Engineer: The site on this plasmid stabilization protein from the Microgenomates group is crowded with arginine and lysine, with tyrosine and isoleucine among them. How should an antibody Fv meet a surface that is so charged, yet partly greasy? Here are the sequences, numbered sequentially along each chain.

Target: MTYQIFYVESVLEDIQRLDNVTKKRLKKKIEIYIKNPLRYASKLISPSLGTYRWRIGNYRVVFDLKDKQVIILKIKHRREIYR

Starting design: VH: EVKLHQSGAELVNPGASVKISCKAPGYTFTDLETEWVKQRPGHGLEWIGEIDPEDGKTNYNEKFKDKATFTADTSSNTAYMQLSSLTSDDSAVYYCAKRLFEYWGQGTTVTVSS VL: DIELTQSPSSMYASLGERVTITCKASQDVEGEFNWFQQKPGKSPKTLIYHTDNLEDGVPSRFSGSGSGQDYSLIISSLEFEDMGIYYCLQFFDNPWTFGGGTKLELK

Predicted starting complex, target first:
């Protein structure tokens, strides 16, 4: 199953602030995870934060899944994800 | 079908080292971290740590940081765990698994003679 | 370290019986919780991942539930092949920790 990935604007801005090693690692893992998004995801209890979360190292990726679309809502360090 | 193959049983002297291998299919080896788990009779399961074969990044359970060393060889699709300064407490079955434990190895028995 | 208190440590049950095994974490683990079965002489096998998702090839009589600190594995109608030891795992924080195990034996 092929999923399309979308990033909200604030996430694109946050990605720009990351160092290149972190960007490469995030990109690689996201490309793997979107092949089976729910296999690697925790379901979040609070709907205001998003529906699902991936763990990539010290980073957390919060997303919604609708039909064949993965919508990335946040990418933050685990200590900062809910700010 | 994905299977992880571990190296064979080891009988070793106290104070020695042992290196356990865990071979995965190429399409799964670089995608996800390799997890290592210890099982002693009557002691259940203990997570030792993990290695990401893509960049070699490791995360160790602090309990094992001076005992275990992880490496990975992407050319052979094989992860390794070296156990050092072996004692009888290190006698156990050791498993590898892929992240989230979807796939487990068959286990490697290490017996440290007294 | 996050401690998992798994209950019961052992039990006998009859074929067709509903079996419930519980794990209580010492802190909220936000659903990052797996369940495993280990049969004698075999590697562990994942049954449930992320609290309540059934692994491919696992019979539908197995289910998981829970949130926060409290998690359960349920076998709706026990079958002969369900004998073995069951373990829970939290993977919320380093070190990842397993429960002490539940040995399930048939009457």
């Amino acid at each position: 199953m092929t999923y399309q990935i979308f990033y909200v604007e604030s996430v694109l801005e946050d990605i720009q602030r990351l160092d290149n090693v972190t960007k490469k690692r995030l990109k690689k893992k996201i490309e793997i995870y979107i092949k089976n998004p729910l296999r690697y995801a925790s379901k979040l209890i609070s709907p205001s934060l998003g529906t699902y979360r991936w763990r990539i190292g010290n980073y957390r990726v919060v997303f919604d899944l609708k039909d064949k679309q993965v919508i990335i809502l946040k990418i933050k360090h685990r200590r900062e994800i809910y700010r | 079908e994905v299977k992880l193959h571990q190296s064979g049983a080891e009988l070793v002297n106290p104070g020695a080292s042992v290196k356990i291998s865990c071979k995965a299919p190429g399409y799964t080896f670089t995608d996800l971290e390799t997890e290592w788990v210890k099982q002693r009779p009557g002691h259940g399961l203990e997570w030792i740590g993990e290695i990401d074969p893509e960049d070699g990044k490791t995360n160790y359970n602090e309990k094992f940081k001076d005992k275990a060393t992880f490496t990975a060889d992407t050319s052979s699709n094989t992860a390794y765990m070296q156990l050092s300064s072996l004692t009888s407490d290190d006698s156990a079955v050791y498993y590898c698994a892929k992240r989230l434990f979807e796939y487990w190895g068959q286990g490697t028995t290490v017996t440290v003679s007294s | 370290d996050i401690e998992l208190t798994q209950s019961p440590s052992s039990m006998y049950a009859s074929l067709g019986e509903r079996v419930t095994i519980t794990c209580k974490a010492s802190q909220d683990v936000e659903g990052e919780f797996n369940w495993f079965q280990q049969k004698p002489g075999k590697s562990p096998k994942t049954l449930i991942y992320h609290t309540d998702n059934l692994e491919d090839g696992v019979p539908s009589r197995f289910s998981g539930s829970g949130s926060g600190q409290d998690y359960s594995l349920i076998i709706s109608s026990l079958e002969f092949e369900d004998m073995g030891i069951y373990y829970c795992l939290q993977f919320f924080d380093n070190p990842w920790t397993f429960g002490g195990g539940t040995k399930l034996e048939l009457k």

Analyst: Each swap can change both charge pairing and fit. Every structure and effect I describe is computed, not measured.

Engineer: Heavy-chain Leu32, in CDR-H1, packs against target Tyr40. Characterise the predicted binding outcome of Leu32Glu.

Analyst: Essentially unchanged binding, so the starting design stays. The glutamate still lies against Tyr40 and adds a hydrogen bond, which may only repay the cost of taking a charged group out of water.

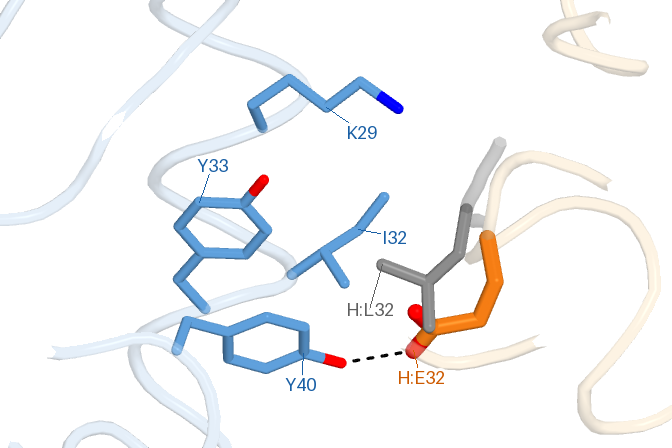
Heavy-chain Leu32Glu near target Ile32 and Tyr40, with the old side chain gray, the new one orange and target residues blue. Dashes in these pictures mark polar contacts in a single prediction; a bond that most other predictions lack is treated as absent in the text.

Engineer: Light-chain Glu30, in CDR-L1, forms a salt bridge with target Arg53. Does Glu30Ser sacrifice predicted binding strength?

Analyst: Yes, strength is sacrificed, and the complex has no reliable placement. Serine is short and neutral, so losing the charge pair is the likely cause. Glu30 stays.

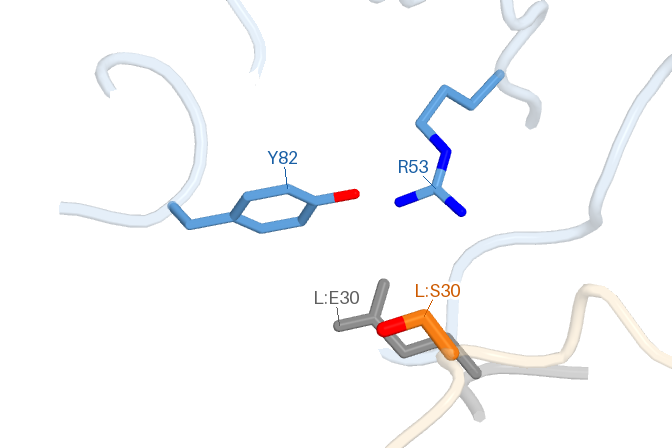
Light-chain Glu30Ser near target Arg53 and Tyr82.

Engineer: Heavy-chain Glu33 pairs with target Arg25 and Lys29, light-chain Glu32 with target Arg53 and Arg55, and light-chain Glu55 with target Arg39. Suppose heavy-chain Glu33Val and light-chain Glu32Arg/Glu55Gln were present. Would the predicted binding be poorer?

Analyst: Yes, much poorer, with no dependable binding geometry. Every swap removes an acid, and the new arginine would face other arginines. That probably spoils the charge match, though I cannot apportion the blame.

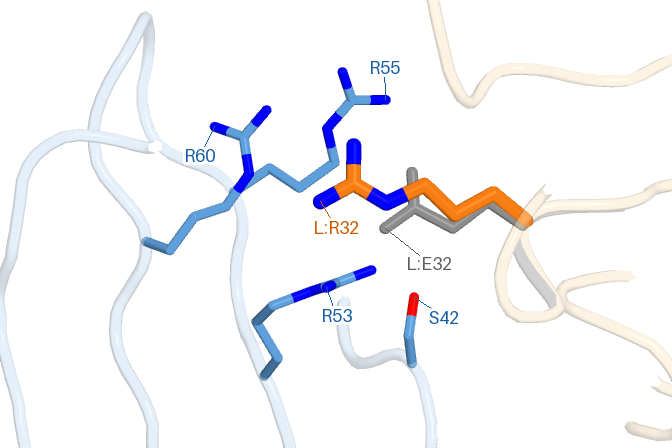
Light-chain Glu32Arg, laid onto the earlier design's pose, near target Arg53 and Arg55.

Engineer: Take heavy-chain Leu32Lys/Arg99His with light-chain Tyr49Arg. The leucine rests on target Tyr40, the CDR-H3 arginine sits near the like charge of target Arg55, and the framework tyrosine lies against target Arg39. What outcome is predicted?

Analyst: Greatly impaired binding, and the pose is uncertain. Histidine might ease one repulsion, but the other swaps put positive charges where neutral side chains packed, plausibly a poor trade on this basic surface.

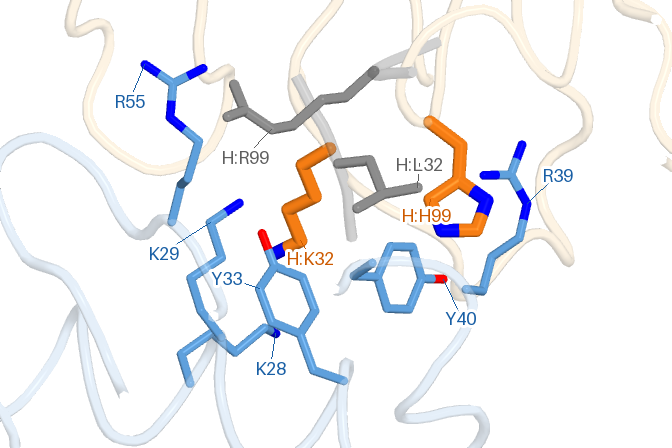
Heavy-chain Leu32Lys/Arg99His, laid onto the earlier design's pose, near target Arg39, Tyr40 and Arg55.

Engineer: Heavy-chain Asp31 touches target Ile32 and has a backbone hydrogen bond with target Lys29, while light-chain Glu32 bridges target Arg53 and Arg55. Does heavy-chain Asp31Asn with light-chain Glu32Ala cost predicted strength?

Analyst: Yes, a great deal, and no trustworthy arrangement emerges. Both swaps remove negative charge, and alanine cannot replace the salt bridges, though neither swap is isolated. The starting design is still the best design so far.

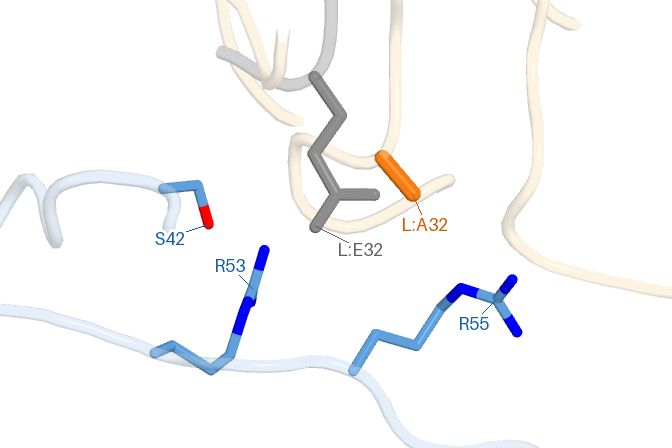
Light-chain Glu32Ala near target Ser42, Arg53 and Arg55.

Engineer: Suppose we had heavy-chain Leu32Tyr/Arg99Lys and light-chain Gly31Arg. The leucine contacts target Tyr40, the arginine is close to target Arg55, and the glycine has no steady partner. Would we expect a poorer binder?

Analyst: No, a better one, and all three swaps carry forward. Heavy-chain Tyr32 spans target Ile32 and Tyr40. Heavy-chain Lys99 packs against target Tyr33 and Tyr40 and hydrogen-bonds to Tyr33. Light-chain Arg31 hydrogen-bonds to the backbone of target Lys43 and lies on target Ile45. Broader packing and less repulsion from Arg55 may both contribute.

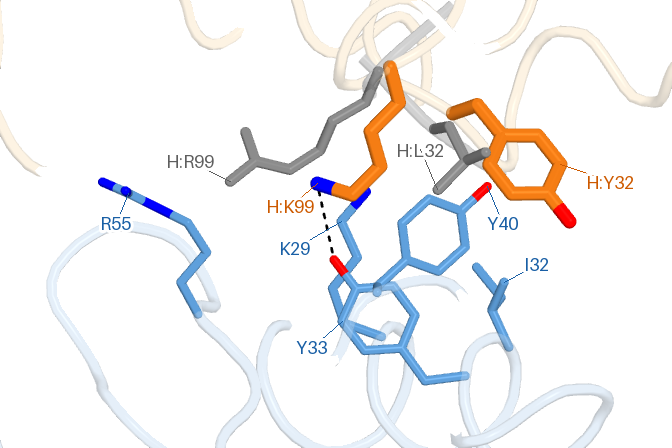
Heavy-chain Leu32Tyr/Arg99Lys near target Ile32, Tyr33, Tyr40 and Arg55.

Engineer: Heavy-chain Asp55, in CDR-H2, pairs with target Arg25. Light-chain Arg31 holds target Lys43 and Ile45, and light-chain Phe91 has a backbone hydrogen bond with target Arg55. Characterise the prediction for heavy-chain Asp55Trp with light-chain Arg31Ile/Phe91Trp.

Analyst: Impaired binding, so none is kept. The heavy-chain tryptophan packs against target Lys24 and Arg25, the isoleucine against Lys43, and the light-chain tryptophan against Arg55, retaining the backbone bond. This packing apparently fails to make up for the lost salt bridge and the arginine's contacts.

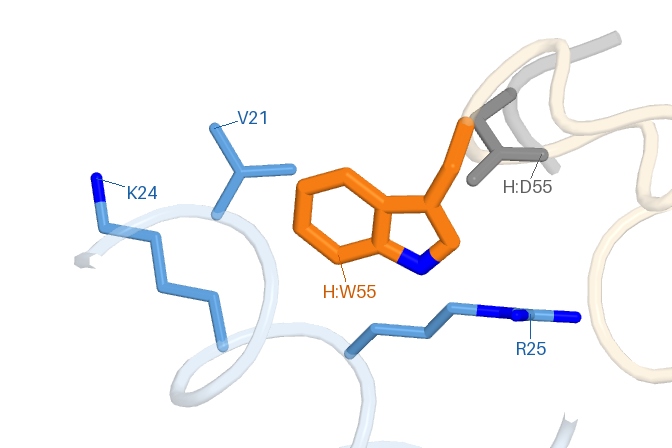
Heavy-chain Asp55Trp near target Lys24 and Arg25.

Engineer: On the heavy chain, Tyr32 covers target Ile32 and Tyr40, Lys99 engages target Tyr33 and Tyr40, and Leu100 grazes Tyr40. Does Tyr32Gly/Lys99Arg/Leu100Tyr sacrifice strength in the prediction?

Analyst: Yes, so the best design so far stands. The new tyrosine packs on Tyr40, but glycine only brushes target Lys29. The arginine makes a backbone hydrogen bond with target Arg39 while sitting near its positive charge. Lost packing and renewed repulsion are both plausible causes.

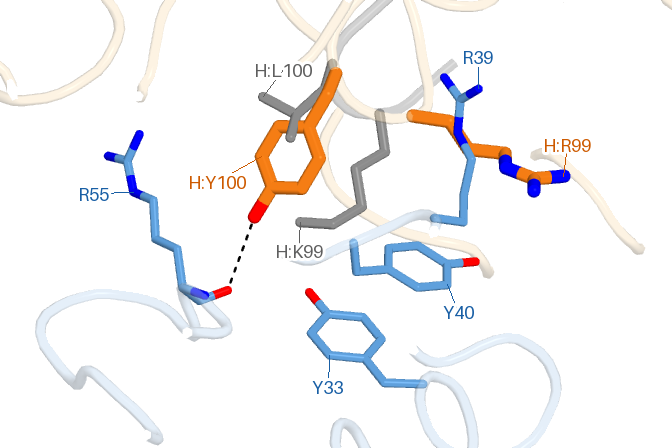
Heavy-chain Lys99Arg/Leu100Tyr near target Tyr33, Arg39 and Tyr40.

Engineer: Suppose heavy-chain Leu100Asn and light-chain Glu32Asp were present. The leucine hardly meets target Tyr40, and the glutamate pairs with target Arg53 and Arg55. Would the modelled binder become poorer?

Analyst: No, better, and this becomes the best design so far. The asparagine only skims target Arg39. The aspartate keeps the Arg53 bridge, loses the one to Arg55 and hydrogen-bonds to target Ser42, as does neighbouring light-chain Arg31 through a backbone bond. A shorter acid may seat CDR-L1 more snugly, but either swap could be responsible.

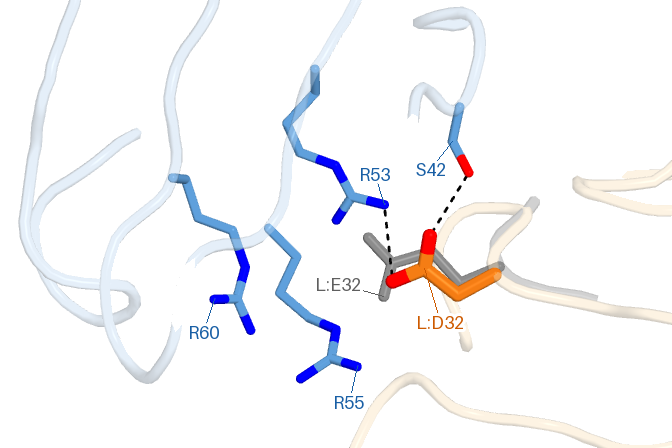
Light-chain Glu32Asp near target Ser42, Arg53 and Arg55.

Engineer: Heavy-chain Glu54 pairs with target Lys28. In CDR-L3, light-chain Phe91 has its backbone bond with target Arg55, and light-chain Asp93 pairs with target Arg78. How is binding predicted to respond to heavy-chain Glu54Arg with light-chain Phe91Asp/Asp93Asn?

Analyst: It is severely impaired, with no settled pose, so these are dropped. Reversing one acid and neutralising another probably breaks their salt bridges. Losing the aromatic ring may also matter, and the acid replacing it does not rescue the design.

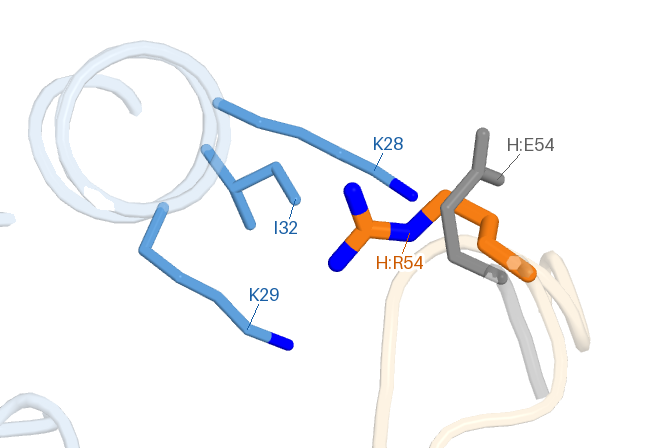
Heavy-chain Glu54Arg, laid onto the earlier design's pose, near target Lys28 and Lys29.

Engineer: Take light-chain Phe91Tyr alone, at that same backbone contact with target Arg55. Does it give up predicted strength?

Analyst: Yes, and phenylalanine stays. The bond to Arg55 survives, but light-chain Arg31 and His50 lose backbone hydrogen bonds with target Ser42. The added hydroxyl may nudge the loops out of register, despite new bonds to target Arg39 and Tyr40 elsewhere.

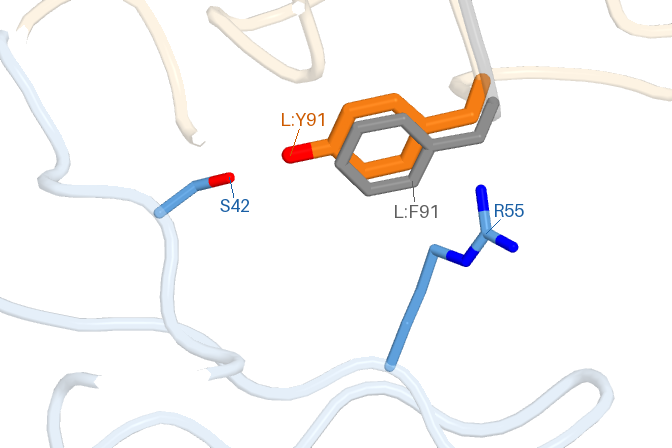
Light-chain Phe91Tyr near target Ser42 and Arg55.

Engineer: Light-chain Asp32 hydrogen-bonds to target Ser42 and pairs with target Arg53. Suppose Asp32Thr were present. Would the binder be predicted to weaken?

Analyst: Yes, sharply, so aspartate stays. Threonine hydrogen-bonds to Arg53, but the salt bridge and Ser42 bond disappear, and light-chain His50 loses its bonds to the backbone of target Ala41 and Ser42. Negative charge seems important here, consistent with the designs carrying alanine or arginine.

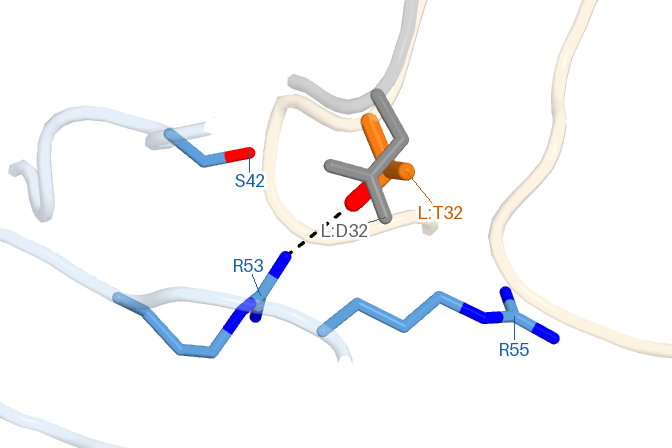
Light-chain Asp32Thr near target Ser42, Arg53 and Arg55.

Engineer: Heavy-chain Thr30 grazes target Lys28, heavy-chain Lys99 rests on target Tyr40, and light-chain Phe92 lightly touches target Arg55, Arg60 and Arg78. Characterise the expected outcome of heavy-chain Thr30Asp/Lys99Phe with light-chain Phe92Tyr.

Analyst: Impaired binding, so nothing carries forward. The aspartate gains a backbone hydrogen bond with Lys28, the phenylalanine still packs on Tyr40, and the tyrosine keeps the same faint contacts. These changes do not explain the decline.

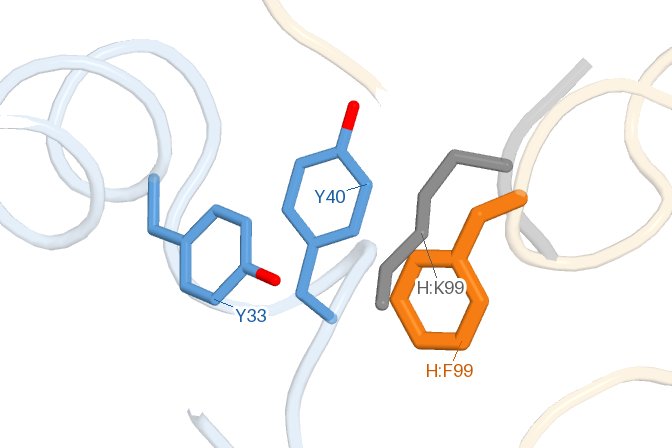
Heavy-chain Lys99Phe near target Tyr33 and Tyr40.

Engineer: Heavy-chain Lys57, in CDR-H2, only just reaches target Arg25. Does Lys57Trp sacrifice predicted strength?

Analyst: No, strength improves, making this the best design so far. Tryptophan packs against target Arg25 and Gly57. It probably helps by replacing a positive charge near arginine with a broad ring, while leaving the neighbouring acids in place.

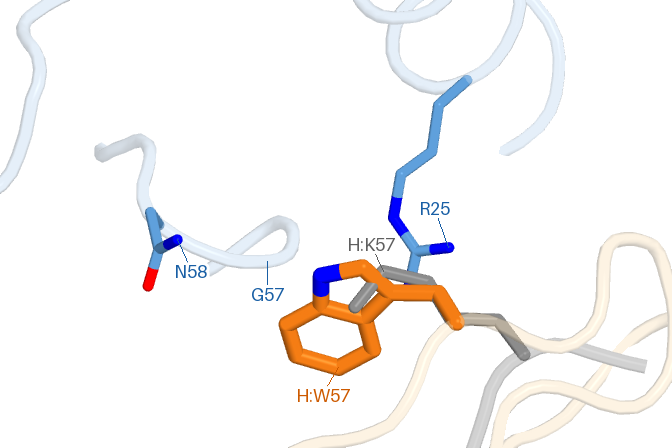
Heavy-chain Lys57Trp near target Arg25, Gly57 and Asn58.

Engineer: On the light chain, Gln27 has no steady contact, Tyr49 lies against target Arg39, and Phe91 has its backbone bond with target Arg55. With Gln27Asn/Tyr49Phe/Phe91Ile, would we expect a poorer binder?

Analyst: Yes, a poorer one. Asparagine remains unengaged and the new phenylalanine still packs on Arg39, but isoleucine scarcely reaches Arg55. Light-chain His50 also loses its bonds to the backbone of target Ala41 and Ser42. The resemblance to Phe91Tyr suggests position 91, without proving it.

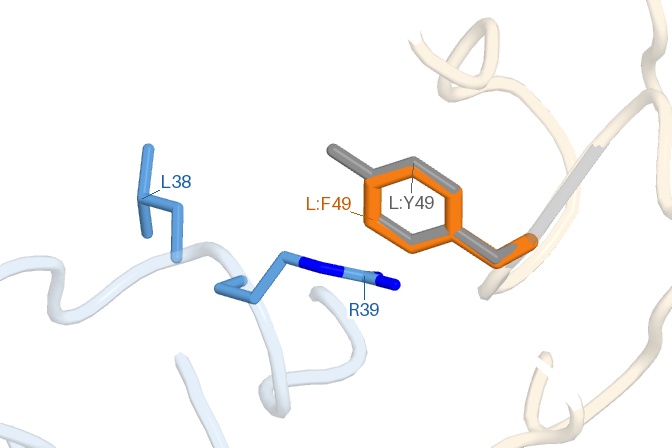
Light-chain Tyr49Phe near target Leu38 and Arg39.

Engineer: Which design is best overall?

Analyst: The one carrying heavy-chain Leu32Tyr/Lys57Trp/Arg99Lys/Leu100Asn and light-chain Gly31Arg/Glu32Asp. It is predicted to bind far better than the start, with a confidently modelled interface.

Final design: VH: EVKLHQSGAELVNPGASVKISCKAPGYTFTDYETEWVKQRPGHGLEWIGEIDPEDGWTNYNEKFKDKATFTADTSSNTAYMQLSSLTSDDSAVYYCAKKNFEYWGQGTTVTVSS VL: DIELTQSPSSMYASLGERVTITCKASQDVERDFNWFQQKPGKSPKTLIYHTDNLEDGVPSRFSGSGSGQDYSLIISSLEFEDMGIYYCLQFFDNPWTFGGGTKLELK

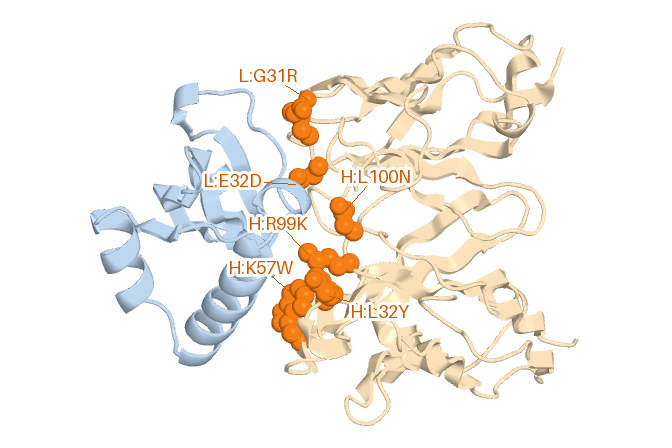
The whole final complex, with the target pale blue, the binder pale orange and side chains that differ from the start as orange spheres.

Engineer: What does this target want from a binder?

Analyst: The predictions favor acids facing its basic residues. The clearest cases are light-chain Glu30 and Asp32 at target Arg53, since neutral swaps at either hurt on their own. Evidence from combined swaps also supports heavy-chain Asp31, Glu33, Glu54 and Asp55 along target Arg25, Lys28 and Lys29, and light-chain Glu55 and Asp93 at target Arg39 and Arg78.

They favor aromatic packing alongside those charges: heavy-chain Trp57 on target Arg25, heavy-chain Tyr32 on target Ile32 and Tyr40, and phenylalanine at light-chain 91, where even tyrosine costs predicted strength. Positive side chains appear acceptable when they find tyrosine or backbone partners, as heavy-chain Lys99 and light-chain Arg31 do. The things to avoid are removing paired acids, pointing positive charges at the target's own, and disturbing the light-chain hydrogen bonds around target Ser42.